The target was a 5-formyltetrahydrofolate cyclo-ligase, an enzyme of folate metabolism, from an unclassified member of the Bacillota. The site combined helical surface with short strands and loops, and the binder was a 124-residue nanobody. Every structure and outcome here came from a prediction model, and none was measured in a lab.

Target sequence: MEKKLLRKKHIFMRNQLPYKLVCDLSDEITEKFIESDLYKQSKELFIYVGVKNEVNTLTIIEHALKDDRKVAVPKTYNRGIMKFFYIDSLEELVLGNFGLLEPTNILTEAISNQQSLFLVPGIVFDKAKNRIGYGAGFYDNYLRNHLYHKSIALAYESQIEEEIPATSNDVAMNLIITEKNIYK

Starting nanobody: QVQLVESGGGLVQTGDSLRLSCAASGRTSSIYLMGWFRQAPGKERELVAAILSRNGSTYYADFAKGRFTISRDNAKNMLYLRMSSLKPEDTAVYYCAAERLSVNVQIPEAYDYWGQGTQVTVSS

In silico complex, binder last:
Amino acid sequence: MEKKLLRKKHIFMRNQLPYKLVCDLSDEITEKFIESDLYKQSKELFIYVGVKNEVNTLTIIEHALKDDRKVAVPKTYNRGIMKFFYIDSLEELVLGNFGLLEPTNILTEAISNQQSLFLVPGIVFDKAKNRIGYGAGFYDNYLRNHLYHKSIALAYESQIEEEIPATSNDVAMNLIITEKNIYK
Amino acid sequence: QVQLVESGGGLVQTGDSLRLSCAASGRTSSIYLMGWFRQAPGKERELVAAILSRNGSTYYADFAKGRFTISRDNAKNMLYLRMSSLKPEDTAVYYCAAERLSVNVQIPEAYDYWGQGTQVTVSS
Repeated sequence: MEKKLLRKKHIFMRNQLPYKLVCDLSDEITEKFIESDLYKQSKELFIYVGVKNEVNTLTIIEHALKDDRKVAVPKTYNRGIMKFFYIDSLEELVLGNFGLLEPTNILTEAISNQQSLFLVPGIVFDKAKNRIGYGAGFYDNYLRNHLYHKSIALAYESQIEEEIPATSNDVAMNLIITEKNIYK
Repeated sequence: QVQLVESGGGLVQTGDSLRLSCAASGRTSSIYLMGWFRQAPGKERELVAAILSRNGSTYYADFAKGRFTISRDNAKNMLYLRMSSLKPEDTAVYYCAAERLSVNVQIPEAYDYWGQGTQVTVSS
């Protein structure tokens, strides 16, 4: 199935999830993430702020800040450019276009290092940890161009396919955590 | 735990202005996001505007941009919606809503607390 058709299928399926279920599944995923070795070994999280029916990441952000970790949140720009900025609290996020929480550009830009862990959003994944995103290539471009890009995808089990198309420009995840499984 | 009470609705004419108020009480320190929603007869509830409680960052639906202003008085635990240049299509029940920890400003189900609503009717 082509990437475009898979995106349409999985966006439709995710949009059908009741919000209470999104919250419950996100809580289960959060518990598995916090207990993971990759989280425990990390000192800095590069983490998206979940929107719509994405896995809710706010609890992870709050936990990581209280657990003495640096937290960096992305801001997107034109032409596929993405940068991460450190935050000390959720109060430093503002509502941008489309009602998305994002950092202001007066914050300090974060550059990944060997203690960095990325949490990466996506629409569909497979058991080999390939990822299809929203089609703009922000994360693939970013991760491909940074030396230190150890990554976890947070997903619902319903977003896991047996196999999805992947090219040499796509970056696979190191781990996928769902409410039911951990794909290594 | 948090109670929200709207006021300020009524019957106005096209082109008029109106200010809605929402008094919040209870454990208001836990509120991260507040918003105004509206529901016209036979339509689904839709976001009008939202504001982050702590830093005052705002978001507006397209139909509200340039005509409506959301604001908050944290000392009084009041949320406001100033509506200007009102049109008949703005006729709806307007609801105040609040949530503790979520980024889904446009999804009514994400909000934990709701007022009972206040009717706004805009005549030709």

Residues are numbered sequentially along each chain, without an antibody numbering scheme. Each step applied one or two swaps to the parent, the best design up to that point, and every swap was in the nanobody.

The first step was S57G/Y59R in CDR2. S57 lay against the target's V94 and hydrogen-bonded to the backbone of L95, while Y59 covered L95, F98 and G99. The variant ranked far lower than the starting design, and the model could not place it with confidence. Losing a hydroxyl and an aromatic ring together may have undone this patch, though neither swap could be blamed alone.

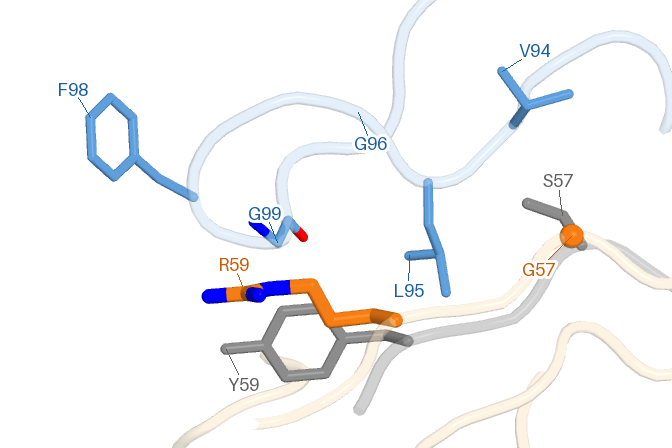
S57G/Y59R near the target's V94, L95, F98 and G99, with old side chains gray, new ones orange and target residues blue. Here and below, any dashes link polar atoms that lie close in one sampled model; a bond that most other predictions lack is treated as absent in the text.

E109L/A110V changed two CDR3 residues that both rested on the target's Y19. This design ranked far worse, again without a reliable pose. Branched hydrophobic side chains might have crowded the tyrosine or reshaped the loop, but there were no dependable contacts to check.

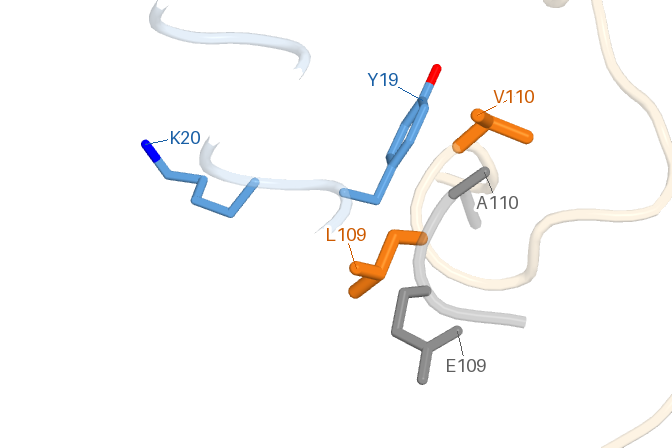
E109L/A110V beside the target's Y19 and K20.

Next came R54K/Q106D. R54 in CDR2 formed a salt bridge with the target's E91, and Q106 in CDR3 only grazed F98. Predicted affinity increased, and this became the parent. K54 still touched E91, without the salt bridge, while D106 made a new one to the target's K52. The nanobody's V105 also gained contact with L95, and N104 stopped packing on K52. Pairing an acid with that lysine plausibly helped, although the swaps were not tested separately.

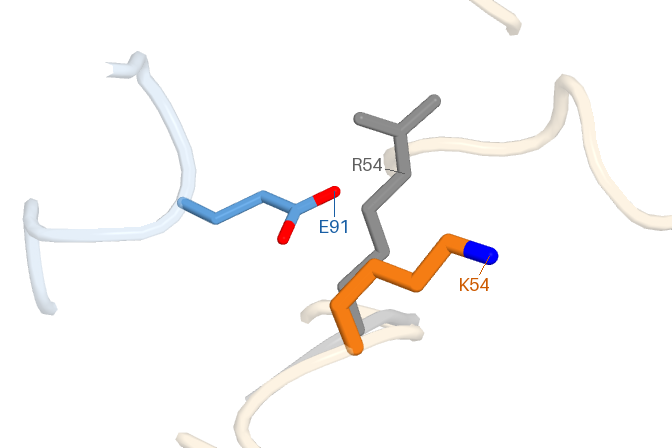
R54K next to the target's E91.

L52V shortened a CDR2 leucine that sat against the target's L95 and L101. It ranked lower. Valine kept L95 but no longer reached L101, and a new contact between the nanobody's Y32 and E91 did not compensate. This hydrophobic patch seemed to need leucine's extra length.

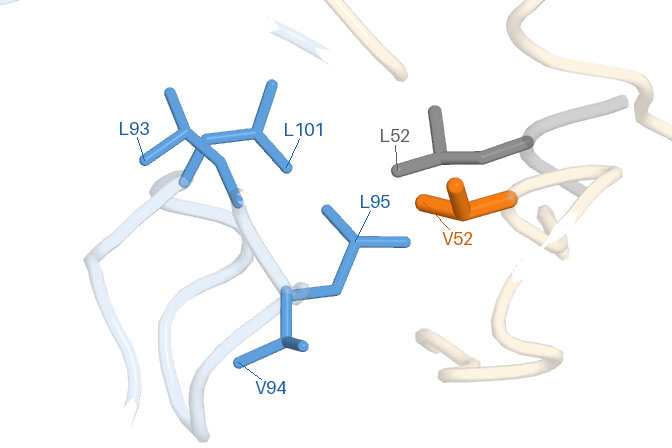
L52V among the target's L93, V94, L95 and L101.

S53W/E99N altered one residue in CDR2 and one in CDR3, neither in consistent contact with the target. The pair was predicted to strengthen binding and was carried forward. The new side chains made no lasting contact either, but K54 now formed a salt bridge with the target's E91. An indirect effect on loop shape or charge was possible, and the contacts could not say which swap mattered.

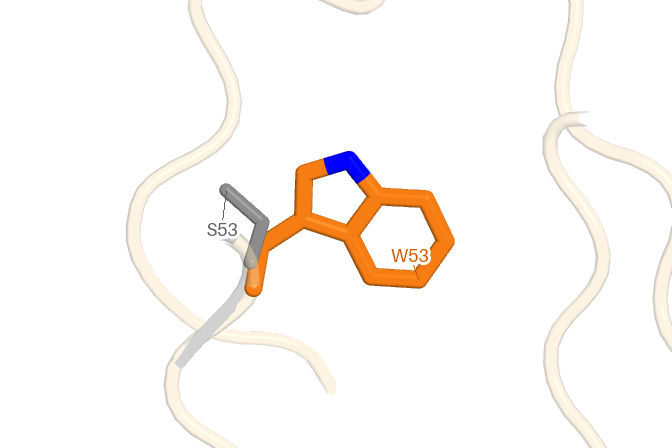
S53W, with no target residue close enough to draw.

In K54R/N104L, the old lysine was paired with the target's E91, and the asparagine in CDR3 hydrogen-bonded to the backbone of K52. Predicted affinity decreased sharply. R54 touched E91 without a salt bridge, and L104 lay against Y19, V51 and K52 with no hydrogen bond. The nanobody's V105 also lost L95, and I107 lost K52. Leucine's added packing was probably a poor trade for a polar anchor, though the arginine may have contributed.

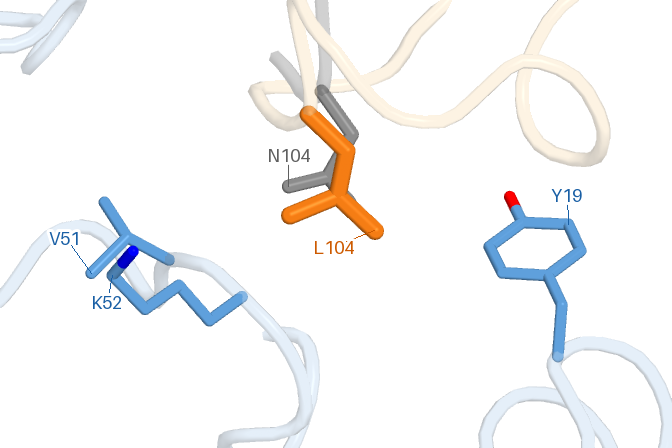
N104L beside the target's Y19, V51 and K52.

N55S/D106F replaced an asparagine that hydrogen-bonded to the target backbone at E91 and L93, along with the aspartate paired with K52. The result ranked worse than the parent. S55 merely brushed L93, and F106 leaned on K52 and G99. The nanobody's Y32 and N104 gained packing, but K54 lost its salt bridge and V105 left L95. The new nonpolar contacts apparently could not replace the lost polar ones.

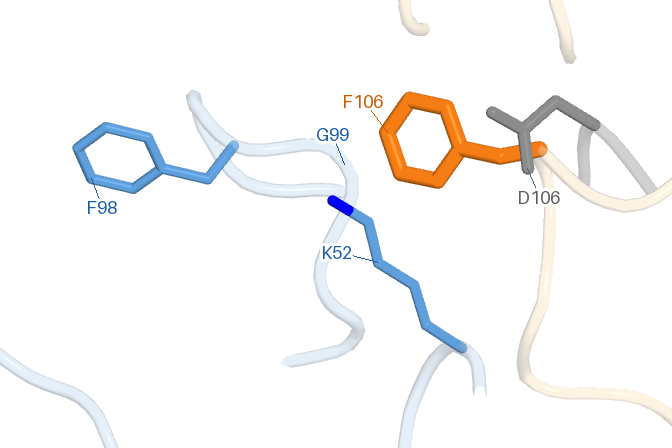
D106F near the target's K52, F98 and G99.

L52R/T58I returned to CDR2, where the leucine contacted the target's V94, L95 and L101 and the threonine skimmed L95. It was predicted to weaken binding greatly. R52 kept only L95 from that patch and formed a salt bridge with E91, while K54 lost its own and Y59 came off L95. I58 remained peripheral. The likelier culprit was arginine, which put a charge in a hydrophobic spot and seemed to compete with K54.

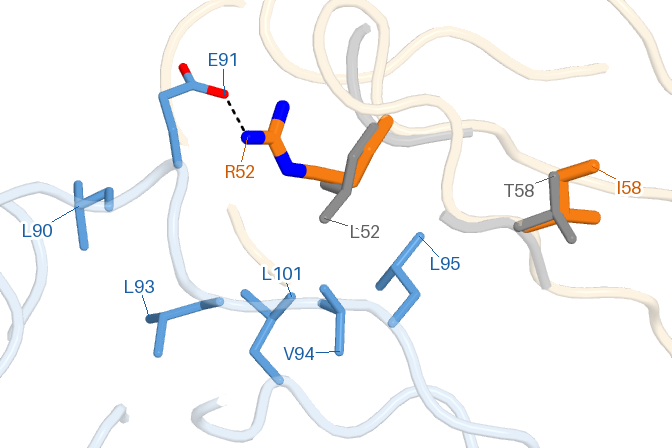
L52R/T58I near the target's E91, V94, L95 and L101.

The next step, N104T/A110S, involved the asparagine bonded to the backbone of the target's K52 and the alanine resting on Y19. It ranked lower. T104 preserved the hydrogen bond and packed against K52, and S110 still met Y19, although the nanobody's I107 lost touch with that tyrosine. With so much retained, the contacts offered little explanation.

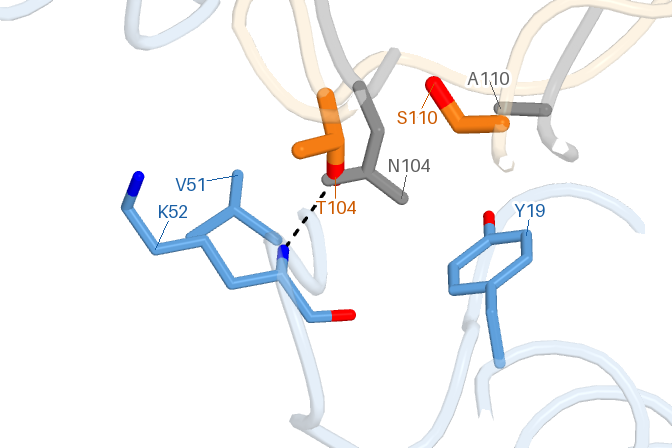
N104T/A110S with the target's Y19, V51 and K52.

L52K/Y59W changed both the leucine on the target's V94, L95 and L101 and the tyrosine on L95, F98 and G99. The design ranked far lower, and no trustworthy pose emerged. Lysine may have clashed chemically with the hydrophobic patch, as arginine seemed to, but the larger ring could also have fitted badly.

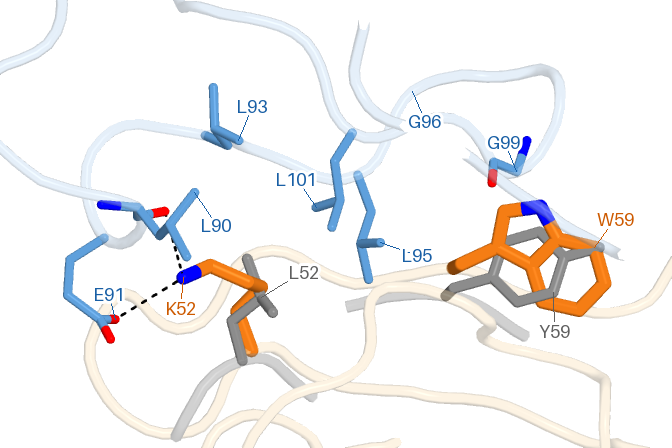
L52K/Y59W near the target's E91, L95, G99 and L101.

Y59N changed only the tyrosine spanning the target's L95, F98 and G99. Predicted affinity decreased. Asparagine held on to L95 alone, while the nanobody's N104 gained a hydrogen bond to Y19. A small amide presumably could not cover the surface that the ring had.

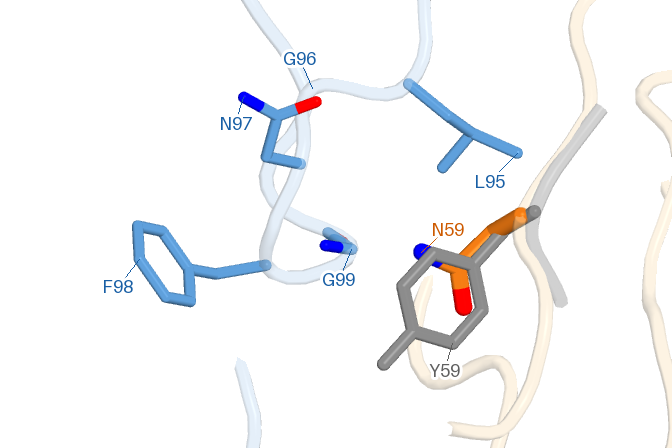
Y59N beside the target's L95, G96, N97, F98 and G99.

Y59G removed that same side chain, the one lying over L95, F98 and G99, altogether. This ranked far worse than the parent. Glycine scarcely reached the target's L95. From tyrosine to asparagine to glycine, the ranking fell as coverage shrank, suggesting that the ring's packing mattered, though glycine may also have loosened the backbone.

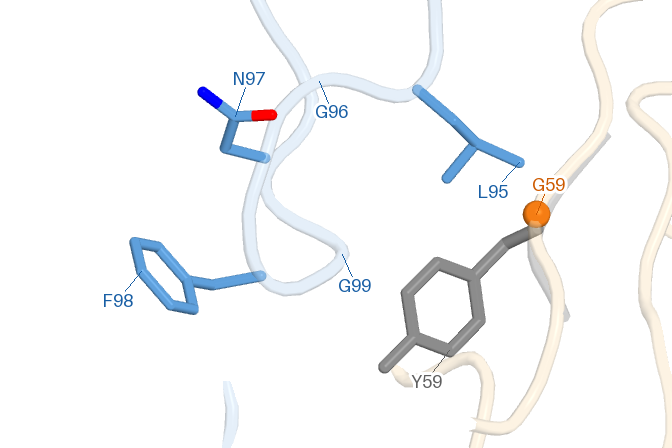
Y59G beside the target's L95, G96, N97, F98 and G99.

T58N/E109D swapped a threonine at the fringe of the target's L95 and a glutamate lying on Y19. The ranking was essentially unchanged, so the parent stayed. N58 was just as marginal, and D109 still met Y19. Both positions seemed to tolerate a similar polar side chain.

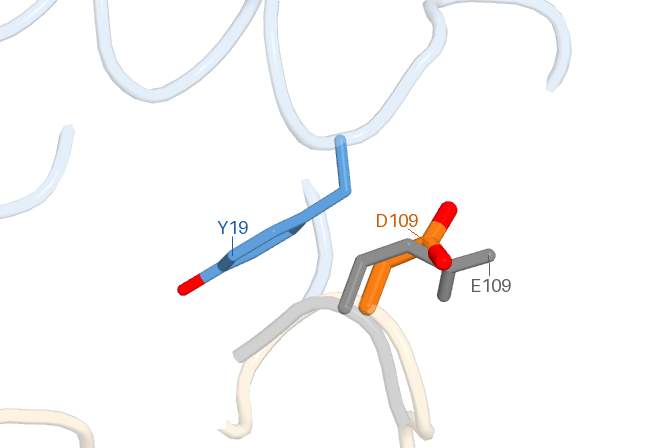
E109D next to the target's Y19.

L101E/V103I moved to the middle of CDR3. The nanobody's L101 touched the target's L58 and E62, while V103 nestled among the target's V49, V51, L58 and L101. The pair was predicted to weaken binding. I103 kept valine's partners, but E101 hardly reached L58. Lost packing and an acid placed near E62 were plausible causes, although isoleucine's extra bulk could not be excluded.

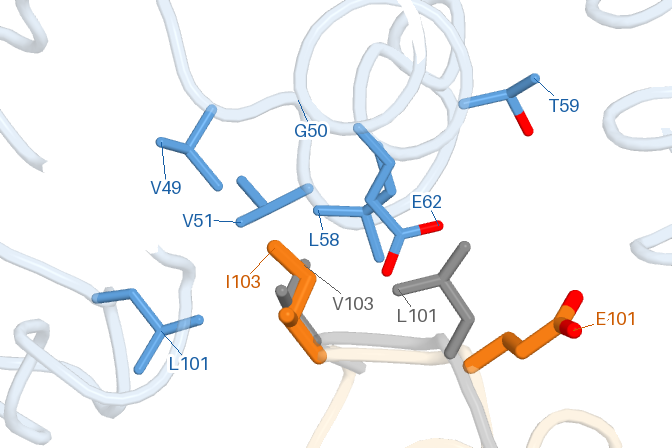
L101E/V103I among the target's V49, V51, L58, E62 and L101.

V105H replaced a CDR3 valine that rested on the target's L95. Predicted affinity decreased steeply. Yet histidine touched both L95 and G99, and the nanobody's N104 gained a hydrogen bond to Y19. The contacts did not explain the drop; perhaps a larger, polar ring fitted poorly against the leucine.

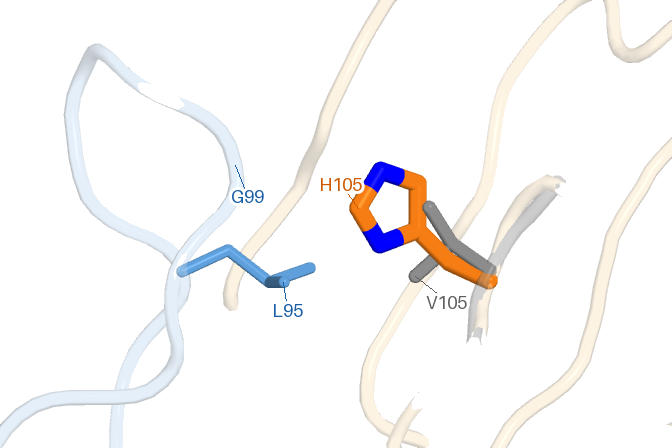
V105H against the target's L95 and G99.

V103S put a small polar residue in place of the valine surrounded by the target's V49, V51, L58 and L101. It ranked far higher and became the parent. Serine gave up V49 and V51, kept the two leucines and hydrogen-bonded to the backbone of G50. The nanobody's L101 also reached T59, and N104 bonded to Y19. The pocket looked hydrophobic, but it offered a backbone partner that valine's side chain could not use, and satisfying it probably helped seat the loop.

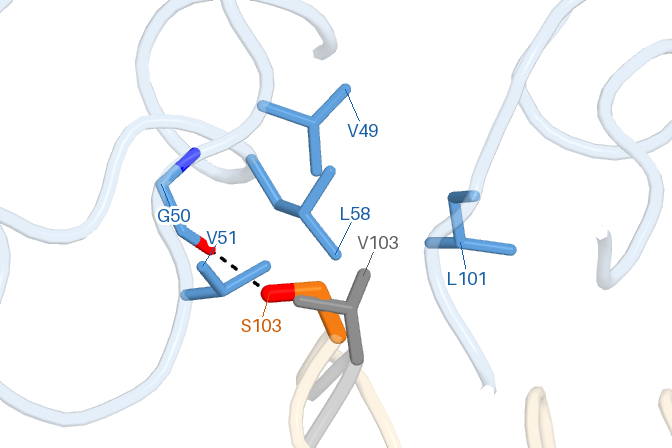
V103S among the target's V49, G50, V51, L58 and L101.

L101A trimmed the nanobody leucine that now lay against the target's L58 and T59. The variant ranked worse. Alanine made only glancing contact with L58, and the neighboring R100 lost a salt bridge to the target's E62. As with glutamate earlier, the result suggested that this helix wanted a sizable hydrophobic partner.

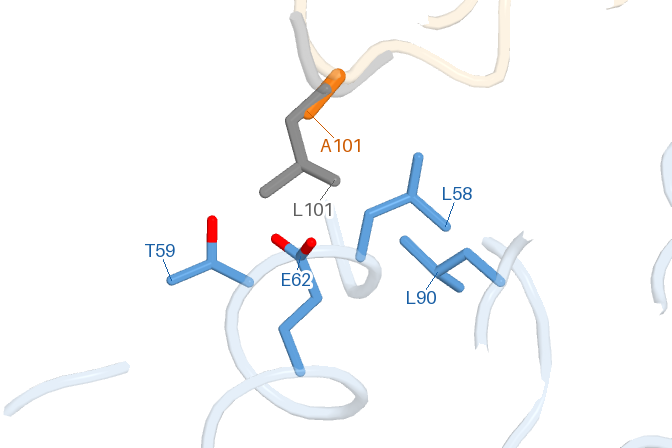
L101A near the target's L58, T59, E62 and L90.

D106N/I107P changed the aspartate paired with the target's K52 and the isoleucine touching Y19 and K52. It was predicted to weaken binding substantially. N106 had no salt bridge and only grazed F98, while P107 kept Y19 alone. Nearby, S102 took over N104's hydrogen bond to Y19, N104 shifted its packing from V51 to Y19, and V105 lost L95. Removing the charge, constraining the backbone with proline, or both may have disturbed the loop.

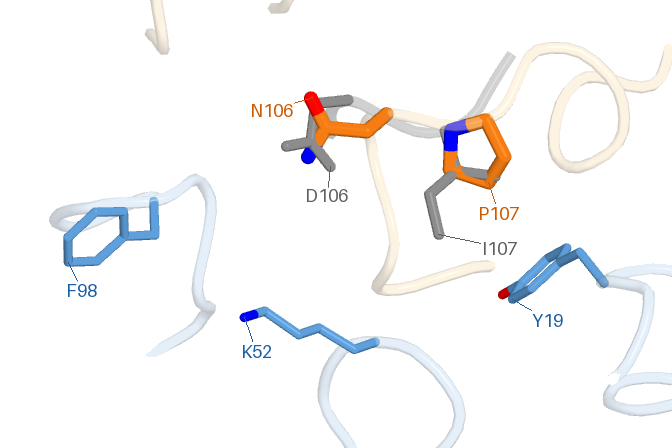
D106N/I107P near the target's Y19, K52 and F98.

The best design overall was the parent produced by V103S, carrying S53W/R54K/E99N/V103S/Q106D. It ranked far better than the starting nanobody, and its predicted interface was confident.

Final nanobody: QVQLVESGGGLVQTGDSLRLSCAASGRTSSIYLMGWFRQAPGKERELVAAILWKNGSTYYADFAKGRFTISRDNAKNMLYLRMSSLKPEDTAVYYCAANRLSSNVDIPEAYDYWGQGTQVTVSS

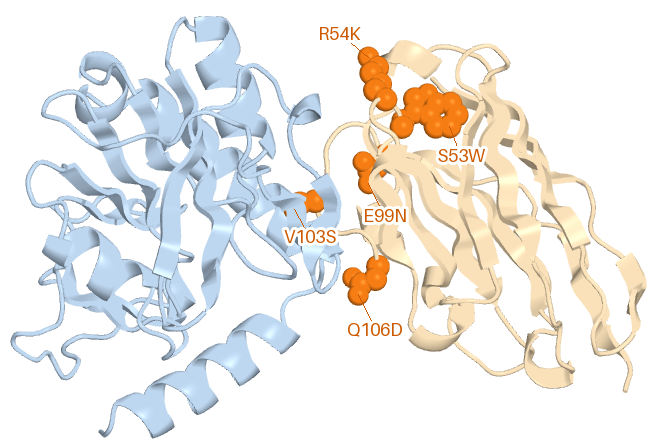
The final complex, with the target pale blue, the nanobody pale orange and side chains that differ from the start as orange spheres.

For this target, the predictions favored hydrophobic coverage of the surface around V94, L95, F98 and L101, supplied by the nanobody's L52, Y59 and V105. They also favored a leucine at nanobody position 101 against the helix bearing L58. Single swaps supported all four choices.

Around that packing, they favored compact polar side chains that reached the target's backbone. The clearest was S103 bonding to G50, while N55, S57 and N104 had support only from paired swaps. The best design also matched the nanobody's K54, R100 and D106 with the target's E91, E62 and K52, respectively, and set I107, E109 and A110 against Y19.

The predictions argued against shrinking the nanobody's L52, Y59 or L101, or putting histidine at 105. Less directly, they disfavored charges at 52 and 101, loss of the acid at 106, and trading hydrogen bonds for hydrophobic bulk.